The most distinctive feature of this site is an arginine on a target helix, the only basic side chain in a patch made mostly of glycine, alanine and proline, with a few acids and two tryptophans around it. The target is the Activator of Hsp90 ATPase homologue 1/2-like C-terminal domain-containing protein, from bacteria, and the binder is a nanobody. Structures and binding effects here are all model predictions, not laboratory results.

Target sequence: MAGPVSDEAVRSATGRDWEGWFGILAAAETGSEWSHRRLVELLKAGHVDTVSAWWRQMIVTRYEQHVGRRRAGQTLDTGFQVGVRRTLDAPVTEAWEALLAPGGLAAWLGADLEIEEGAHYGDPGGAHGQVRVVVPGDRLRLTWQPGDWPRASTLQVRVSSAGERRSVVSFHHEHLPDEAAREAMRTRWRSALDALADAAAG
Starting nanobody: EVQLVESGGGQVETGGSLRLSCQASGSTDGIYRMAWFRQRPGKEREFVATISLKRGRTTYGSSVKGRFTISRDNAKSTVYLQMNSLKPEDTAVYYCYALWPYGSSWGQGTQVTVSS

The predicted pose of the binder on its target:
Amino acid sequence: MAGPVSDEAVRSATGRDWEGWFGILAAAETGSEWSHRRLVELLKAGHVDTVSAWWRQMIVTRYEQHVGRRRAGQTLDTGFQVGVRRTLDAPVTEAWEALLAPGGLAAWLGADLEIEEGAHYGDPGGAHGQVRVVVPGDRLRLTWQPGDWPRASTLQVRVSSAGERRSVVSFHHEHLPDEAAREAMRTRWRSALDALADAAAG
Amino acid sequence: EVQLVESGGGQVETGGSLRLSCQASGSTDGIYRMAWFRQRPGKEREFVATISLKRGRTTYGSSVKGRFTISRDNAKSTVYLQMNSLKPEDTAVYYCYALWPYGSSWGQGTQVTVSS
């Protein structure tokens, strides 16, 4: 687990140090305890161009800890996570091949990739990352970082048997920065799985 | 939200050419990759071509490589599919697909019919 984010890090990323942000939030709520969501919306309304969604969550979480509303560790870097899965009418080998074919990569990854541990991927404007684990016919683990995220998340794509003619493809995405990101990625991975299920059913 | 509208489909003879267009509208600034897929009669949807909007890199399905060309016009938020040397096997509904970091969108499709 990484240590606390420094004043230098938050200043570089957002234009203010921790004391500056705490002052803004304290002044806004004026002795009334605002909800986490309301504090995040305040930052969104006033600072959308300079503070990413992830940094807004971090700033509010750290403020809540600072004023005693949140225990240290409640918002540690476990982040948000999401899992989606779909049964395909194809055996594991065909599902794995469909996942990594150009059509599969176009649908779920949105980038060109040579599947090998250590390989990098990412188009400008999309998420970038690196392949961490490849177990052929079984699973792929990679980092996933859109340009506005301060750190990478972890995506694991797994294929498992559901019988000789069927398989399950699972996406598990961890270290997501907030609930909005989690729901957006849930939708994206479900759409990708639907496209893969259509392709594999042949 | 992103809306995709395909156009340029129609009927053409074997050996002919067609050019499909797909225009994106709505919140298009985040779109970084677009693609064409198709669904032939009685078949599953299959990959045709994809293009990275910033770099212009392209990848093609094996059945269309050498005959089809995907291209982009970023100022118009539009991608094209130039289809040459068309065969009856290319008869399909052609779908546009767009990706941004947090989502994706499909078009409604445009019919291409290649007659003998």

Both chains are numbered sequentially as shown. The arginine is the target's Arg188. In the starting model, CDR3 of the binder met it through backbone hydrogen bonds from Trp100 and Pro101, while Leu99 lay against it. Tyr97, also in CDR3, reached the backbone of the target's Ala107. In CDR1, the binder's Arg33 formed a salt bridge with the target's Asp123. CDR2 sat near the target's Pro124, and framework Phe47 covered the target's Pro102, Gly103 and Ala106.

The first mutant combined K54F in CDR2 with S104T in CDR3. The predicted effect was strongly positive, so it became the running best. Lys54 had rested on the target's Pro124; Phe54 covered both Pro124 and Gly125. Thr104 kept the hydrogen bond that Ser104 had made to the target's Ser191. An aromatic ring probably suits a proline and glycine surface better than a charged lysine chain, but the two changes were not separated.

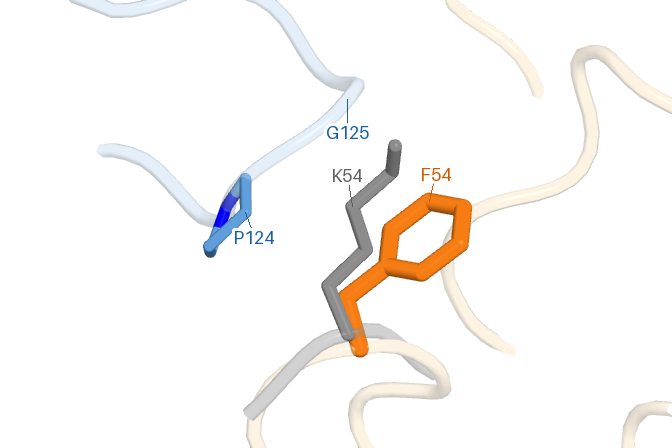
Close-up of K54F near the target's Pro124 and Gly125, with the old side chain in gray, the new one in orange and the target's residues in blue. Here and below, any dashes link polar atoms that lie close in one sampled model; only those that persist from model to model count as bonds in the text.

The next mutant paired T59Y, at the end of CDR2, with P101Q in CDR3. Predicted affinity was much lower, and the running best stayed put. Thr59 had only grazed the target's Pro102 and Asp112, whereas Pro101 lay on Pro146 and gave its backbone hydrogen bond to Arg188. The model could not place the mutant reliably, so there were no new contacts to read and no way to say which change did the harm.

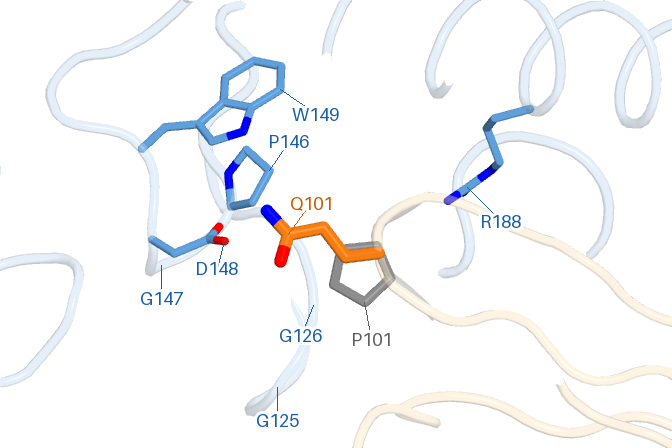
Close-up of P101Q, the variant laid onto the earlier design's pose, with the target's Pro146, Trp149 and Arg188 among the residues drawn.

T59N then tested position 59 alone. The predicted effect was negative, and the change was not kept. Oddly, Asn59 sat more firmly against the target's Pro102 than Thr59 had, and the binder's Tyr32 gained contact with Gly110. The contacts therefore don't explain the loss.

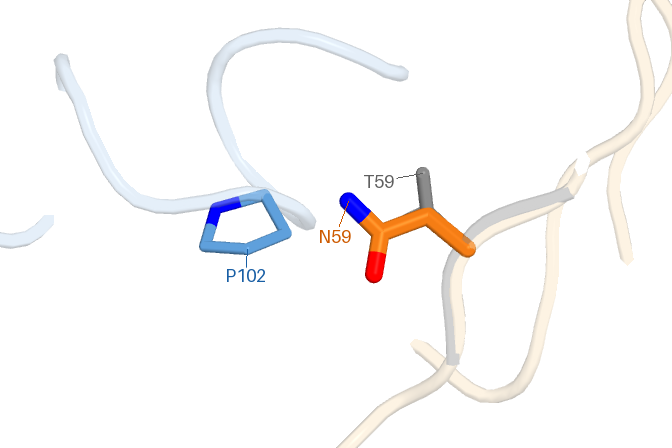
Close-up of T59N beside the target's Pro102, the old binder laid onto the new pose.

Y97E went into CDR3. Its predicted effect was strongly negative, leaving the running best as it was. Tyr97 had lain on the target's Ala107 while its side chain hydrogen-bonded to that residue's backbone. With Glu97 the model found no trustworthy arrangement. A likely reason is that a negative charge replaced an aromatic ring on a nonpolar, alanine-lined surface.

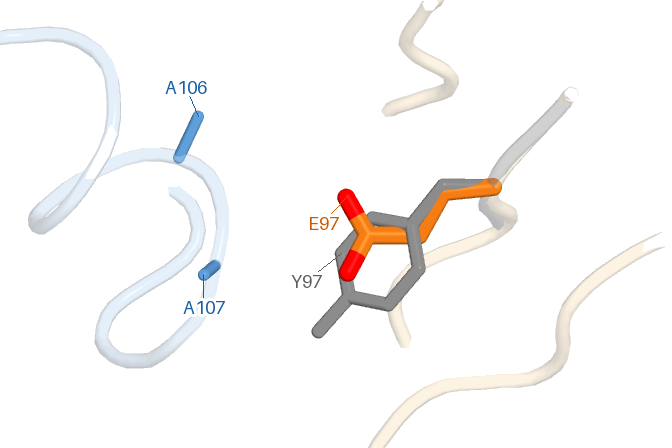
Close-up of Y97E near the target's Ala106 and Ala107, the variant laid onto the earlier design's pose.

Another double mutant joined T59R to P101H. Predicted affinity fell by a large margin, and neither change was carried forward. The starting contacts were those already described: a light touch from Thr59, and from Pro101 both contact with Pro146 and a backbone bond to Arg188. The mutant's pose was again unreliable. His101 and Arg59 arrived together, so the blame can't be assigned.

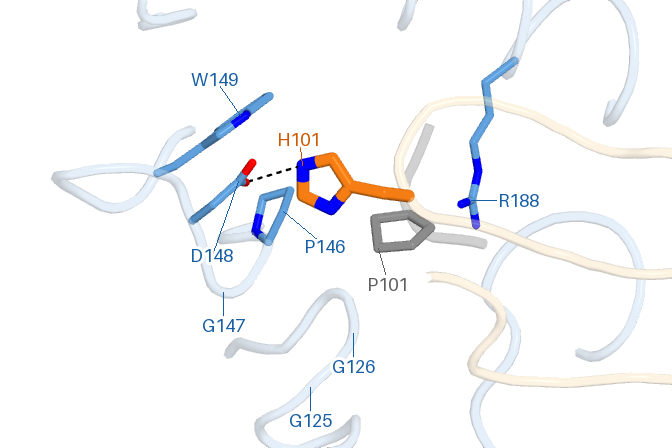
Close-up of P101H, with the target's Pro146, Trp149 and Arg188 among the residues drawn.

G103Q altered a CDR3 glycine that just reached the target's Arg188. The mutant had much lower predicted affinity and was dropped. No dependable pose came out of the model. Gln103 added a side chain where there had been none, and the likeliest inference is that the extra bulk was poorly tolerated.

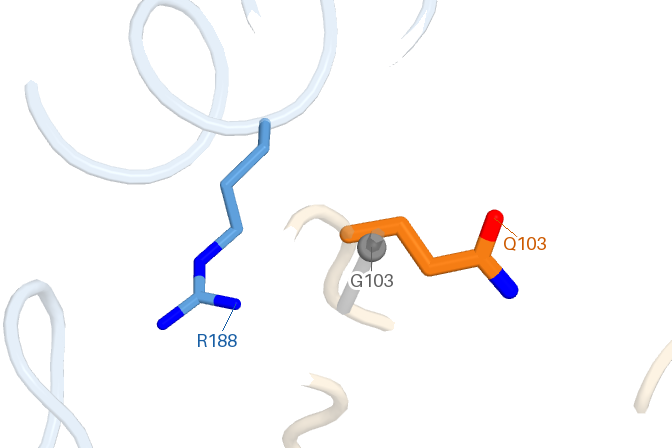
Close-up of G103Q beside the target's Arg188, the variant laid onto the earlier design's pose.

F54P revisited the CDR2 position that now held phenylalanine. The predicted effect was negative, so Phe54 remained. Pro54 still touched the target's Pro124 but lost Gly125, and the binder's Arg57 lost its salt bridge with Asp112. Tyr102 did gain contact with Asp148. The smaller, nonaromatic side chain probably covered less of the surface.

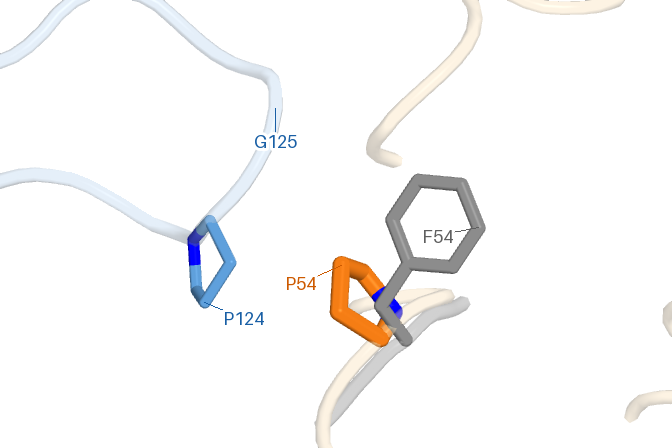
Close-up of F54P near the target's Pro124 and Gly125.

R55I changed the neighboring CDR2 residue. Predicted affinity was far lower, and the running best was unchanged. Arg55 had lain along the target's Pro124, while Ile55 gave no reliable pose. Nothing in the old contact shows why isoleucine, which can also sit against a proline, should have done so badly.

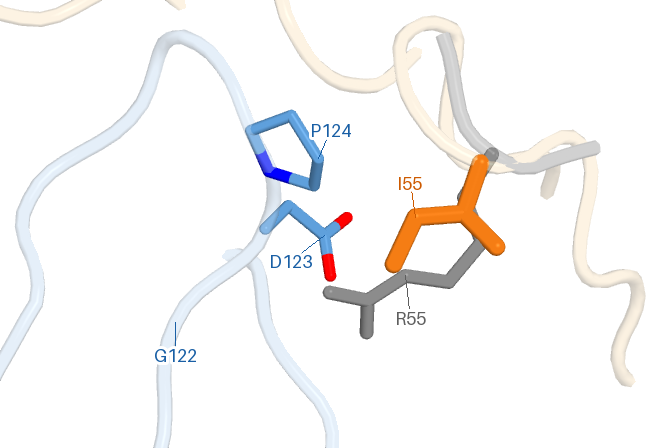
Close-up of R55I near the target's Gly122, Asp123 and Pro124, the variant laid onto the earlier design's pose.

Two CDR3 changes, Y97F and G103L, were then made together. This mutant's predicted effect was strongly negative, and it was set aside. Phe97 keeps the ring of Tyr97 but lacks the hydroxyl, so it could not make the side-chain hydrogen bond to Ala107's backbone. Leu103 put bulk in place of glycine. Either might have contributed, but the pose was too uncertain to tell.

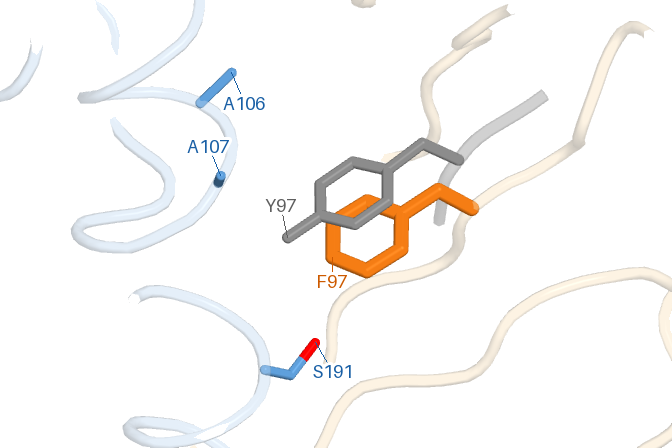
Close-up of Y97F, with the target's Ala106, Ala107 and Ser191 drawn.

S52R placed a long, positive side chain in CDR2, where Ser52 had hydrogen-bonded to the target's Asp123. The predicted effect was strongly negative, so Ser52 stayed. Opposite an acid, the charge looks sensible, yet the model had no settled pose for it. The size of arginine may have been the problem.

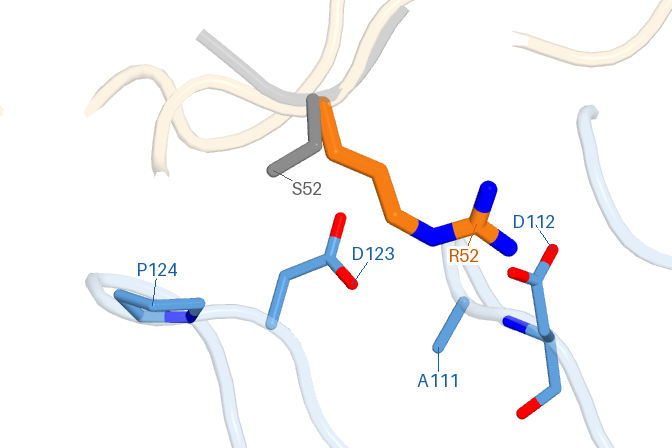
Close-up of S52R near the target's Ala111, Asp112, Asp123 and Pro124, the variant laid onto the earlier design's pose.

P101I was tried by itself in CDR3. Predicted affinity was higher, and the mutant became the running best. Ile101 kept the backbone hydrogen bond to the target's Arg188 and the contact with Pro146, and added Gly126 and Ala127. Tyr102 moved onto Met185 but lost Pro146 and its hydrogen bond to Asp148, and Thr104 lost its bond to Ser191. The wider nonpolar contact of isoleucine presumably outweighed those losses.

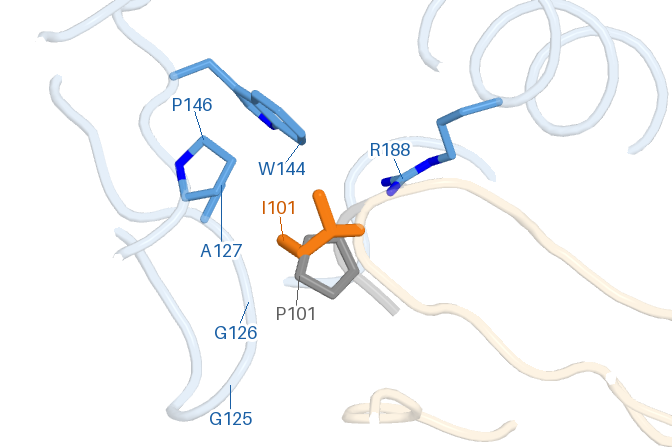
Close-up of P101I, with the target's Gly126, Ala127, Trp144, Pro146 and Arg188 among the residues drawn.

R55Y and Y102P followed as a pair, one in CDR2 and one in CDR3. The predicted effect was strongly negative, and Ile101's design was still the one to beat. Arg55 had touched Pro124; Tyr102 had hydrogen-bonded to the target's Trp149 and covered Ala184 and Met185. Proline can offer neither an aromatic ring nor a side-chain hydrogen bond, which may have mattered, but the pose was unreliable and the two changes were never separated.

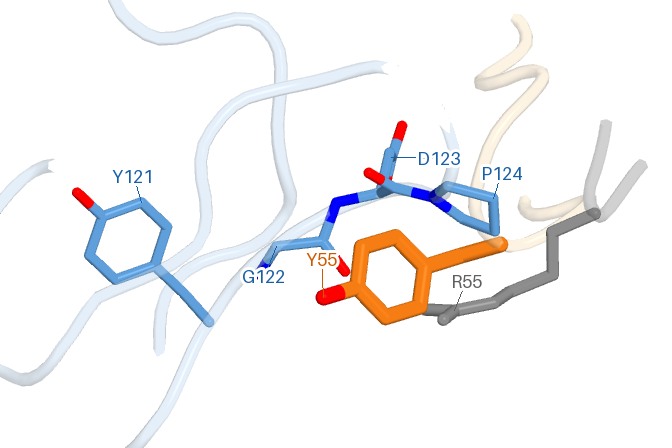
Close-up of R55Y near the target's Tyr121, Gly122, Asp123 and Pro124, the variant laid onto the earlier design's pose.

Y97N returned to the tyrosine that met Ala107 and, by now, Ala195. Predicted affinity was much lower, and Tyr97 was retained. The model offered no reliable position for Asn97. Asparagine can hydrogen-bond, but it is smaller and has no ring, so it probably could not replace tyrosine's nonpolar contact.

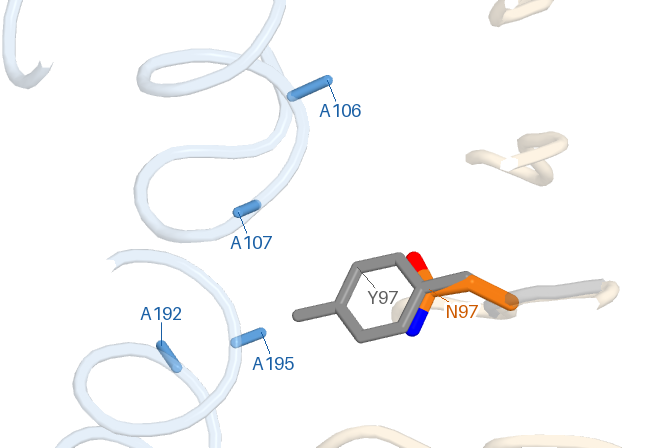
Close-up of Y97N near the target's Ala106, Ala107, Ala192 and Ala195, the variant laid onto the earlier design's pose.

S52A and R55G trimmed two CDR2 side chains at once. The predicted effect was positive, and the mutant took over as the running best. That is hard to read from contacts: Ala52 gave up the hydrogen bond to Asp123 and only brushed that residue, Gly55 had no lasting contact, and Phe54 no longer touched Gly125. The contacts show losses without a compensating gain, and neither change was tested alone.

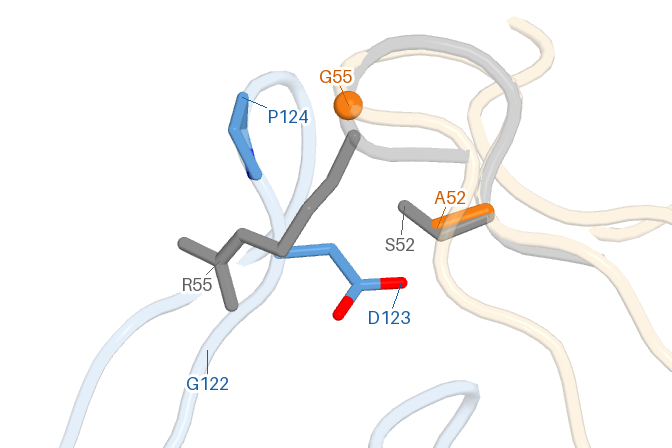
Close-up of S52A and R55G near the target's Gly122, Asp123 and Pro124.

T50S in CDR2 was combined with Y97F in CDR3. Predicted affinity was lower, so both original residues stayed. Ser50 had a weaker hold on the target's Ala106 than Thr50. Phe97 still lay on Ala107 but lost the hydrogen bond to its backbone and the contact with Ala195, while Tyr32 lost its bond to Leu109's backbone. The missing hydroxyl at position 97 is a plausible cause, though T50S may share it.

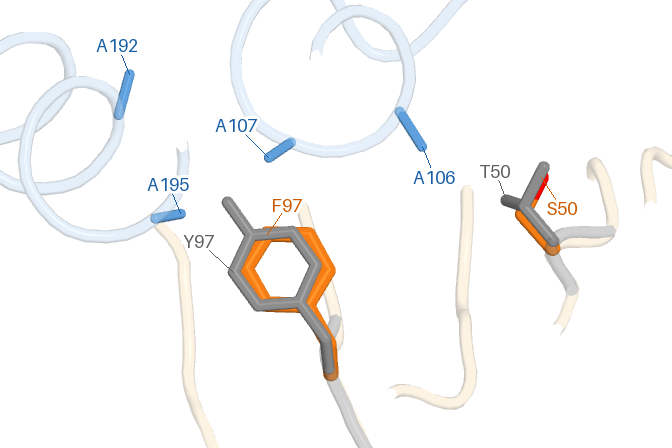
Close-up of Y97F and T50S near the target's Ala106, Ala107, Ala192 and Ala195.

I101T and Y102R changed adjacent CDR3 residues. The predicted effect was strongly negative, and the running best held. Thr101 kept Gly126, Pro146 and the backbone bond to Arg188, but lost Ala127 and Trp144. Arg102 gained a salt bridge with the target's Asp148, yet lost Met185 and the hydrogen bond to Trp149. The new charge pair apparently did not make up for the lost nonpolar contact, although the pair can't be untangled.

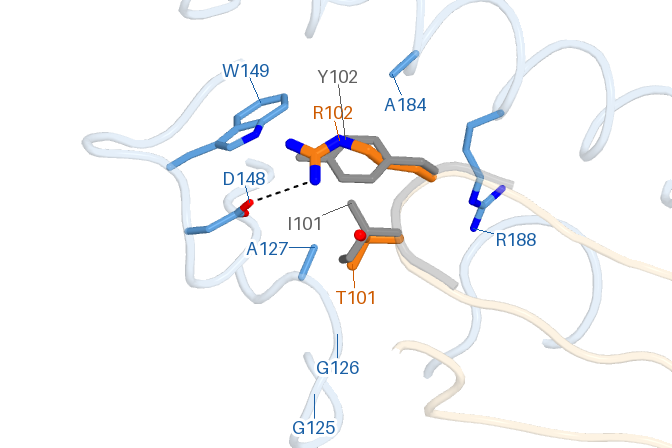
Close-up of I101T and Y102R, with the target's Ala127, Asp148, Trp149, Ala184 and Arg188 among the residues drawn.

The best design overall was therefore the S52A and R55G mutant, which also carried K54F, S104T and P101I. Its predicted affinity was much higher than the starting nanobody's.

Best design: EVQLVESGGGQVETGGSLRLSCQASGSTDGIYRMAWFRQRPGKEREFVATIALFGGRTTYGSSVKGRFTISRDNAKSTVYLQMNSLKPEDTAVYYCYALWIYGTSWGQGTQVTVSS

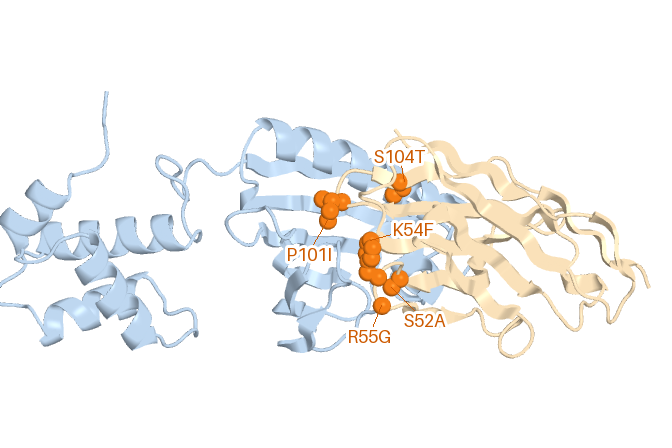
The whole final complex, with the target in pale blue, the binder in pale orange and the side chains that differ from the start shown as orange spheres.

So what does this target want from a binder? The predictions favor a mostly nonpolar CDR3 surface with a few well-placed polar groups. Position 97 wants tyrosine: glutamate and asparagine each failed alone, and phenylalanine did poorly in both pairings. Position 101 favored isoleucine over proline in a direct comparison, with the backbone bond to Arg188 kept. Tyrosine looks worth keeping at 102, though its replacements were only tried alongside other changes. Position 103 is best left as glycine, since glutamine failed alone and leucine failed in company.

In CDR2, position 54 favored phenylalanine over proline; its advantage over lysine came bundled with S104T. Small residues at 52 and 55 were favored as a pair, while arginine at 52 and isoleucine at 55 each did badly alone. Threonine beat asparagine at 59, and probably belongs at 50 too, though that evidence is shared with Y97F. The binder's Arg33 and Arg57, which pair with the target's Asp112 and, for Arg33, Asp123 as well, were never varied, nor were Phe47 and Trp106. Their contacts make them sensible to keep, but their importance is untested. Above all, the predictions advise against charge at 97, added bulk at 103, and assuming that a new salt bridge will pay for lost nonpolar contact.